The target is a macroglobulin domain-containing protein from unclassified Candidatus Rokubacteria.

Target sequence: MAALVGVLLLAGTAGAQNFAAVGWEKFFALDWEAAAHRGRPVVRGHVVNEYGAPATRIQLLVEGLDGAGAVVATTIAHVWSEVQPGGRAYFEVAAPGQAGTYRVSVLSWERIEAGGDHQ

Starting minibinder sequence: MDEVRATADGWTLTVRVEPTGDPARAHLVARITDPAGRTRFEFHPQIPPEAAPEVLARIAPAARLLIDLIRRNPRRERGPARREVQRLIREAAR

Co-folded model of the target and the binder:
């Protein structure tokens, strides 16, 4: 089992994902890929809200990694829409750097109360 | 320290920092509740773990301000409180 950062994973020394679900991984799953859009490299996918409260202002950290695994470039993917529990939101950003490998994580979010705010 | 708790006018701010599965990151939760116990602000930034003591040390004296940015905001807008927490985090990371 590969350790997926934030998507149904964790680095299972035992192959299970549910231990070490601390931090953002207990709230979100990520399902993403490196791809090309009109000839330009992108990182795109979905953030899934697996928690029981709506989330907004989700910022995803997208890191480009070199062959040694060092971060060589970063960018932020912003999800401005409210994502309901069980829902998901699409993101797509220019792939940072000319890296061969990327890593995506959730940098920050807000939990909101339903129905009462300007969202 | 790994928690700040402050109360003003029946409103409560709690800020906790928890480890994550990534040793390069810690999970901060800032929450403000009103006197009825309802959550009016809850912000979840990830921060460098080595910054956590300084972030909490800067948040503690700002607790009244943070509460007021939520309590006294018409329409209960959360942006000002979020931006202030982000500012305190940036200052702690220098």
């Amino acid at each position: 089992m590969a350790a997926l950062v934030g998507v149904l994973l964790l680095a299972g020394t035992a192959g299970a994902q549910n231990f070490a679900a601390v931090g953002w991984e207990k709230f979100f799953a990520l399902d993403w890929e490196a791809a090309a859009h009109r000839g330009r490299p992108v990182v795109r996918g979905h953030v899934v809200n697996e928690y029981g409260a709506p989330a907004t202002r989700i910022q995803l950290l997208v890191e480009g990694l070199d062959g040694a695994g060092a971060v060589v470039a970063t960018t932020i993917a912003h999800v401005w829409s409210e994502v309901q529990p069980g829902g998901r939101a699409y993101f797509e950003v220019a792939a940072p750097g000319q890296a061969g490998t990327y890593r995506v994580s959730v940098l920050s979010w807000e939990r909101i109360e339903a129905g009462g705010d300007h969202q | 320290m790994d928690e700040v708790r402050a109360t003003a006018d029946g409103w409560t701010l709690t800020v906790r920092v928890e480890p994550t599965g990534d040793p390069a990151r810690a999970h901060l939760v800032a929450r403000i509740t009103d006197p009825a116990g309802r959550t009016r602000f809850e912000f979840h930034p990830q921060i460098p773990p080595e910054a956590a003591p300084e972030v909490l040390a800067r948040i503690a004296p700002a607790a009244r301000l943070l509460i007021d940015l939520i309590r006294r905001n018409p329409r209960r807008e959360r942006g000002p409180a979020r931006r202030e927490v982000q500012r305190l985090i940036r200052e702690a990371a220098r």

Every structure and effect on binding described here is predicted and scored by computer, not measured.

## Trial 1: E42Q and Q46T

With E42Q and Q46T in the binder's fourth strand, the variant is far inferior to the start by the score. Originally, binder Glu42 and Gln46 form backbone hydrogen bonds with target Arg111 and Leu107, and Glu42 adds a salt bridge to Arg111. Neutralizing that charge may hurt, but the variant's pose is too uncertain to interpret.

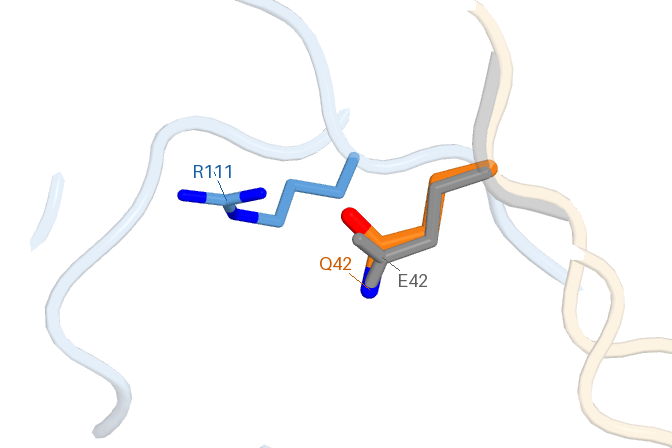
E42Q near target Arg111, with the variant laid onto the earlier pose (old side chain gray, new orange, target blue). Each close-up shows one of several predicted models, with close polar atoms joined by dashes; the text follows the consensus of the predictions, so the two can differ.

## Trial 2: F41H and P45A

The fourth-strand mutations F41H and P45A are superior by the score and together give the current lead. Binder Phe41 had no stable contact, whereas the polar ring of His41 hydrogen-bonds to target Glu110. Ala45, like the proline, only grazes target Leu107 and Ser108. Removing proline may make the strand more regular, but the pose also moves, and neither mutation is tested alone.

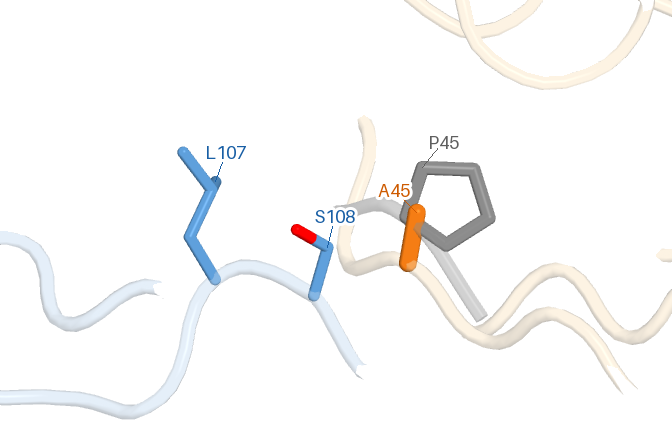
P45A beside target Leu107 and Ser108.

## Trial 3: E42A and F43K

E42A and F43K, neighbors on that strand, prove inferior to the current lead by the score. Binder Ala42 keeps the backbone pairing with target Arg111 but loses the salt bridge, while Lys43 forms one with target Glu110. The pose changes, and the new charge pair apparently does not repay what is lost.

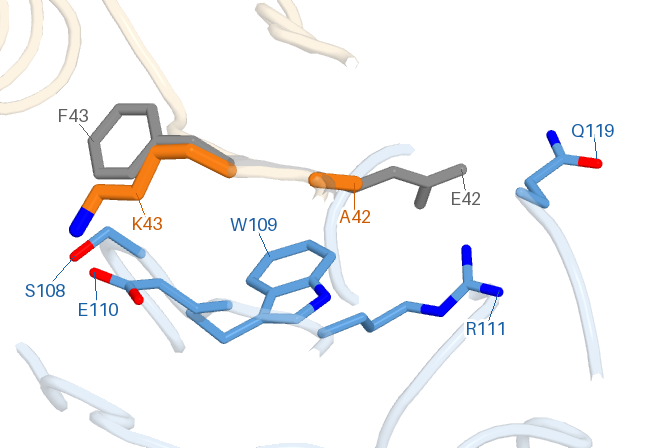
E42A and F43K with target Ser108, Trp109, Glu110 and Arg111.

## Trial 4: R40V and E42I

Placing R40V and E42I in the fourth strand leaves the design far inferior by the score. Binder position 40 only brushes the target before and after. Ile42 still lies against target Arg111 but cannot complement its charge. Valine and isoleucine generally suit strands, so the missing salt bridge is a more plausible cause than a distorted backbone.

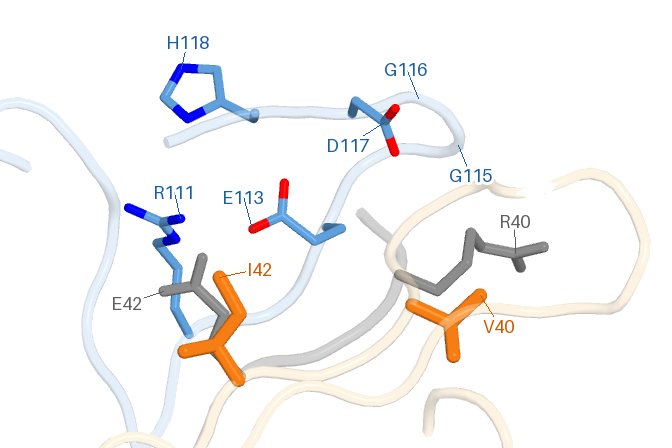
R40V and E42I with target Arg111, Glu113 and Gly115 to His118.

## Trial 5: D2S and A81V

D2S, near the binder's amino terminus, and A81V, in its second helix, are far superior by the score and join the current lead. Neither position holds a target contact before or after, so their own contacts cannot explain the gain.

Elsewhere, binder Thr39 now rests on target Arg111, binder His41 hydrogen-bonds to that arginine's backbone, and binder Arg40 pairs backbones with target Glu113. An indirect adjustment of the fold may let the strands pair over a longer stretch.

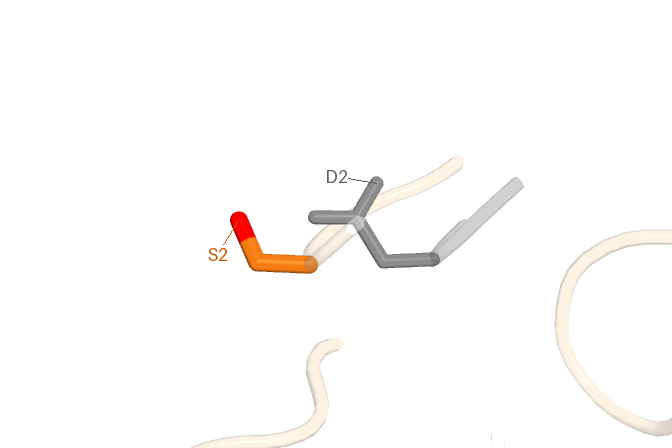
D2S, with no target residue close enough to draw.

## Trial 6: G21D and Q46F

The loop mutation G21D with the strand mutation Q46F is far inferior by the score. Binder Asp21 reaches target Ala21. Phe46 keeps its backbone bond to target Leu107 and its contact with Trp24, but trades packing on Leu107 for Gly23 and Trp109. The binder moves and loses the contacts gained in trial 5, suggesting that a bulky ring at one end of the strand can unsettle the other.

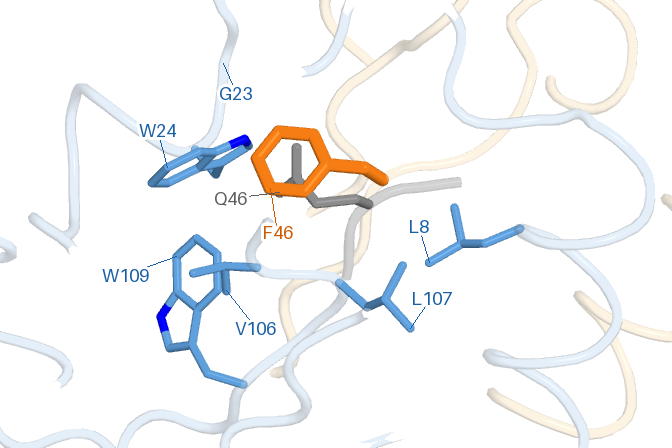
Q46F among target Gly23, Trp24, Leu107 and Trp109, with the old binder laid onto the new pose.

## Trial 7: R40I and H44G

By the score, the fourth-strand pair R40I and H44G is inferior. Both positions keep their backbone hydrogen bonds, though Ile40 no longer meets target Gly115. Binder His44 nestled against target Phe27, Tyr51 and Trp109 and hydrogen-bonded to Tyr51. Glycine has no side chain to fill this aromatic patch, which probably contributes to the decline.

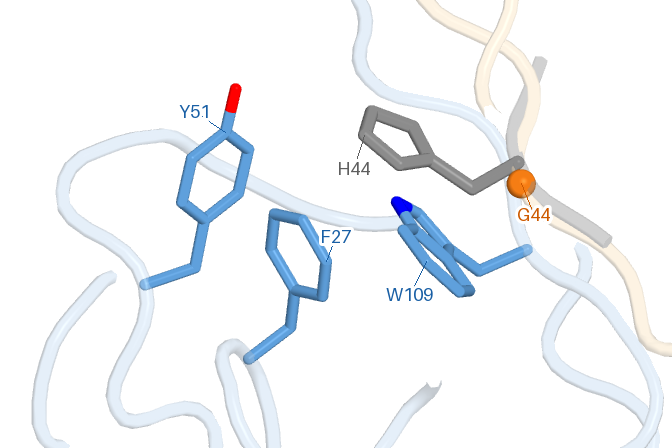
H44G facing target Phe27, Tyr51 and Trp109.

## Trial 8: R40Y and A45F

R40Y and A45F add two aromatic rings to the strand, and the result is far inferior by the score. Binder Phe45 gains packing against target Ser108, but Tyr40 loses both the backbone bond to target Glu113 and the contact with Gly115. In the altered pose, added packing seems a poor exchange for strand pairing.

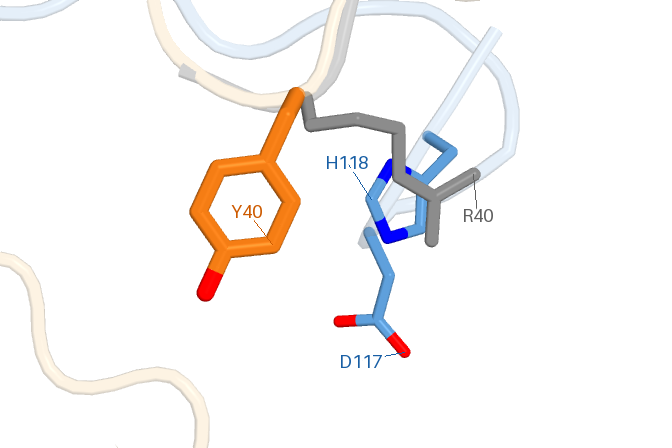
R40Y near target Asp117 and His118, with the old binder laid onto the new pose.

## Trial 9: R25N and H27N

A variant carrying R25N in a loop and H27N in the third strand is far inferior by the score. Binder Arg25 formed a salt bridge with target Glu25, and binder His27 lay against target Gly23, Phe27 and Trp109. The short, neutral asparagines retain only a glancing contact with Gly23, so lost charge and lost packing may both matter.

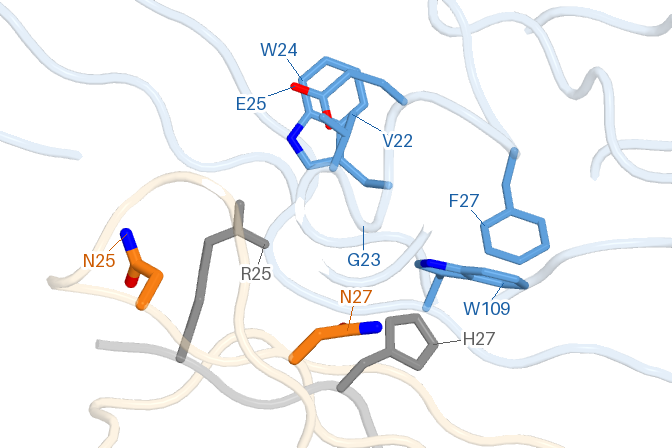
R25N and H27N with target Gly23, Glu25, Phe27 and Trp109.

## Trial 10: Q46F and E77W

Paired with the loop mutation E77W, Q46F is again far inferior by the score. Binder Glu77 only skimmed target Arg57, and Trp77 finds no lasting partner. Phe46 packs as in trial 6, and the same contacts with target Arg111 and Glu113 disappear.

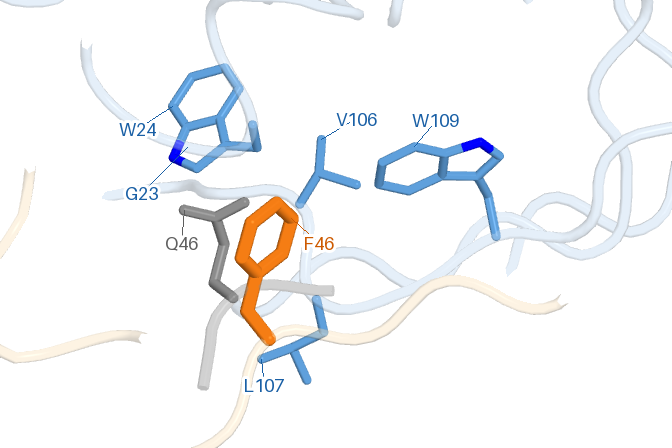
Q46F with target Gly23, Trp24, Val106, Leu107 and Trp109.

## Trial 11: A24D and Q46F

Combining A24D with Q46F also gives a design far inferior by the score. Binder loop position 24 has no stable target contact in either form, while Phe46 repeats its packing and the pose moves. The same losses with three different companions implicate Q46F, although it is not tested alone.

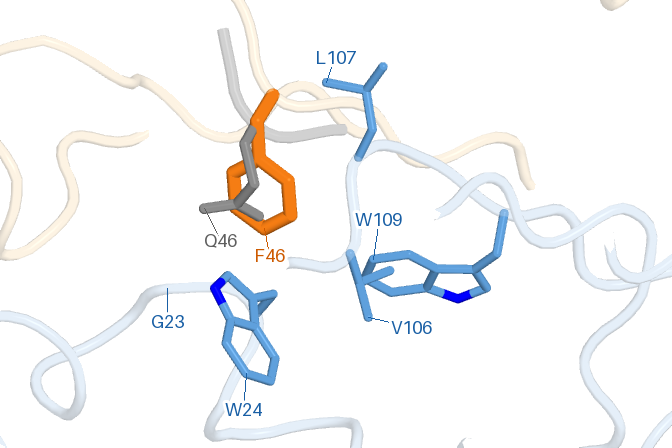
Q46F beside target Gly23, Trp24, Leu107 and Trp109.

## Trial 12: Q46N and R75V

Q46N and the loop mutation R75V come out far inferior by the score. The shorter Asn46 keeps its backbone pairing and bonds to the backbone of target Val106, but stops packing against Trp24 and Leu107. Binder Arg75 had a salt bridge to target Glu82, a backbone hydrogen bond to Arg57 and packing against Ile112. Val75 keeps none of these, so either mutation could be costly.

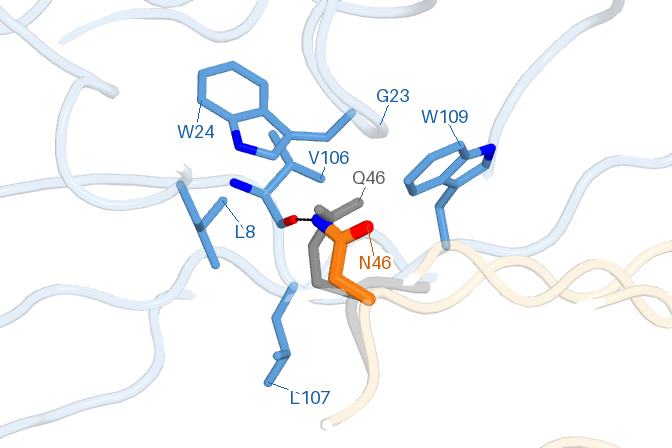
Q46N near target Trp24, Val106 and Leu107.

## Trial 13: G21D and H27F

With G21D and H27F, the binder is inferior by the score. Its loop residue Asp21 scarcely reaches target Phe19. The new third-strand phenylalanine covers target Gly23, Phe27 and Trp109 as histidine did, but binder Thr20 and His44 lose their packing on target Gly23 and Tyr51, respectively. A similar ring may preserve its own contacts while disturbing its neighbors.

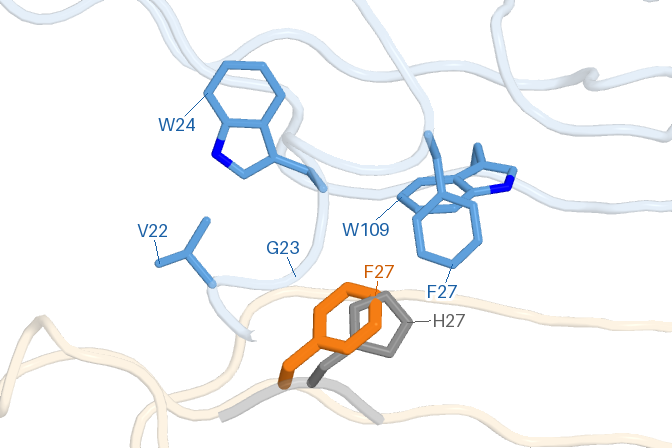
H27F against target Gly23, Phe27 and Trp109.

## Trial 14: E77W and G79R

The loop mutations E77W and G79R are far inferior by the score. Both original residues lightly touched target Arg57, and neither replacement holds a contact, so the local changes explain little. Farther away, the binder's hydrogen bonds from His41 to target Arg111 and from Glu42 to target Tyr51 vanish. The loop may need glycine's flexibility.

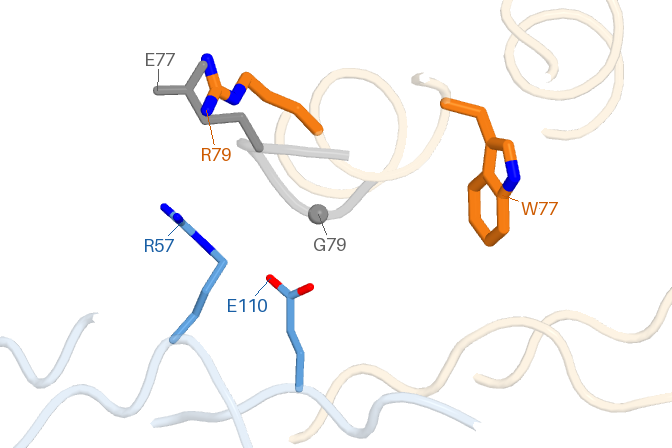
E77W and G79R with target Arg57 and Glu110.

## Trial 15: F43W and R82N

F43W in the fourth strand and R82N in the second helix yield a far inferior design by the score. Binder Arg82 hydrogen-bonded to target Gln59, Ser108 and the Arg57 backbone, and formed a salt bridge with Glu110. Asn82 merely rests on Arg57, probably too short for that network and lacking its charge. The larger Trp43 also switches from target Ser108 to Glu110 as the pose changes.

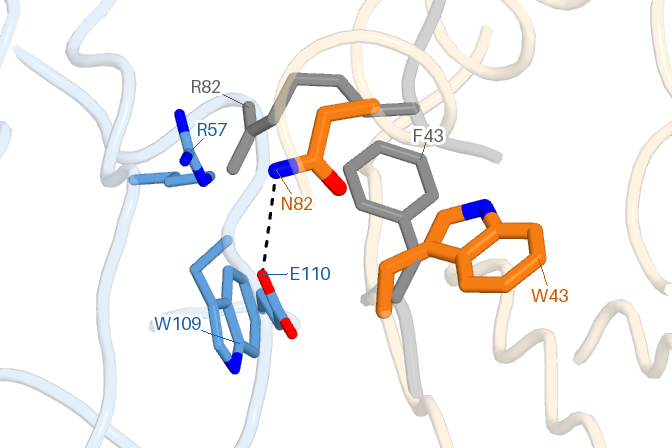
F43W and R82N with target Arg57, Trp109 and Glu110, with the old binder laid onto the new pose.

## Trial 16: W11F and R40A

The score rates W11F with R40A far inferior. Binder position 11, in the second strand, has no stable target contact either way, though it could affect the fold. Ala40 loses the backbone bond to target Glu113 and the packing on Gly115. Isoleucine kept that bond while tyrosine did not, so side-chain size alone is an unlikely explanation.

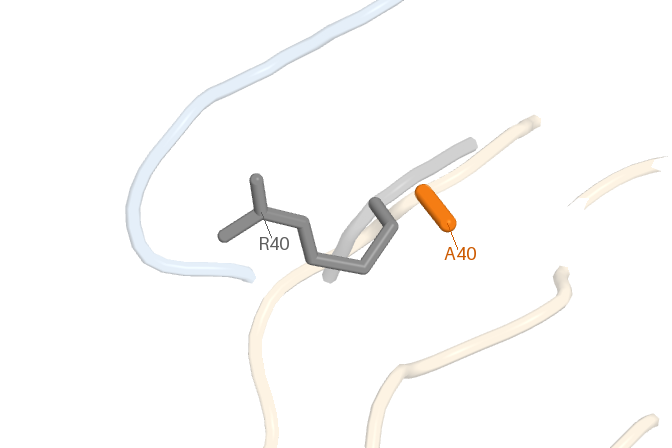
R40A with the old binder laid onto the new pose and no target residue close enough to draw.

## Trial 17: H44Q and R71Y

H44Q together with R71Y is far inferior by the score. Binder position 71, in the first helix, engages the target in neither form. Gln44 retains pairing and packing with target Trp109 but loses Phe27 and Tyr51. As with glycine, this suggests that the patch prefers histidine's flat, hydrogen-bonding ring.

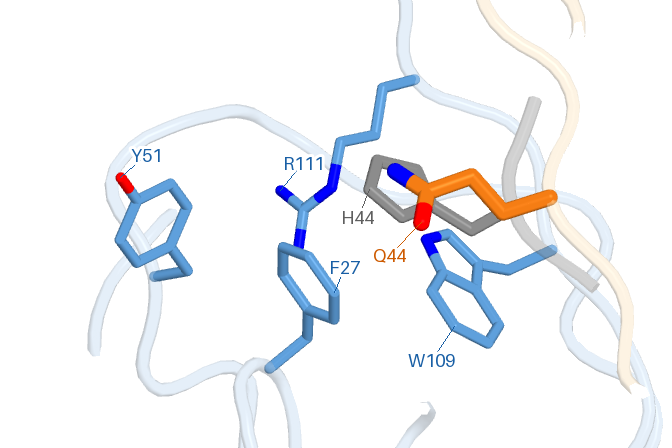
H44Q with target Phe27, Tyr51, Trp109 and Arg111.

## Trial 18: E42D and A45Y

The fourth-strand mutations E42D and A45Y are far inferior by the score. Binder Asp42 keeps the salt bridge with target Arg111 but, one carbon shorter, misses Tyr51. Binder Tyr45 gains packing against target Ser108, while the contacts acquired in trial 5 disappear. Shorter reach, added bulk or both may be responsible.

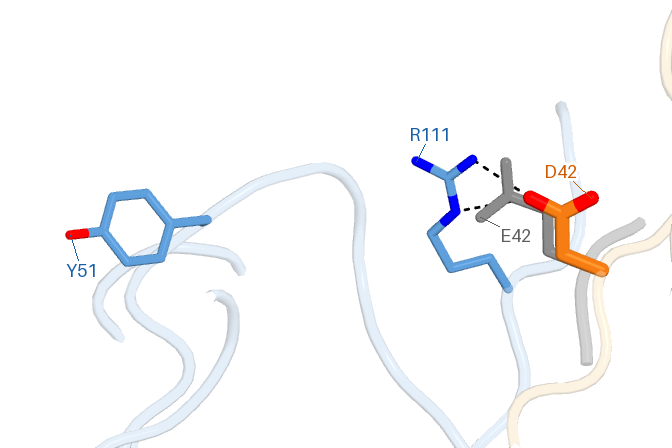
E42D with target Tyr51 and Arg111.

## The final design

The best design comes from trial 5. It carries D2S, F41H, P45A and A81V, is far superior to the start by the score, and has a confidently predicted interface.

Final sequence: MSEVRATADGWTLTVRVEPTGDPARAHLVARITDPAGRTRHEFHAQIPPEAAPEVLARIAPAARLLIDLIRRNPRRERGPVRREVQRLIREAAR

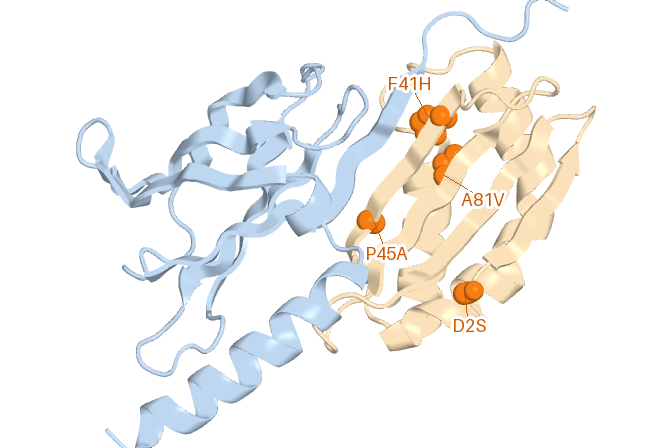
The final complex, with the target pale blue, the binder pale orange and side chains that differ from the start as orange spheres.

## What the target wants

The predictions favor a binder strand whose positions 40, 42, 44 and 46 pair backbones with target Glu113, Arg111, Trp109 and Leu107. Because mutations came in pairs, side-chain preferences are inferences. On the binder, they point to arginine at 40, polar rings at 41 and 44, a long acidic side chain at 42, phenylalanine at 43, a small residue at 45 and glutamine at 46.

Around that strand, the models favor a ring at binder position 27, preferably histidine, and long, positive side chains at binder 25, 75 and 82 to meet target Glu25, Glu82 and Glu110, respectively. Binder Ser2 and Val81 are worth keeping together despite lacking direct contacts.

The predictions argue against aromatic bulk at binder 40, 45 or 46, neutralizing or shortening Glu42, removing the rings at 27 and 44, and tryptophan at 77. A new local contact often accompanies larger losses elsewhere: every far inferior variant of the final design loses the hydrogen bond from binder His41 to the backbone of target Arg111.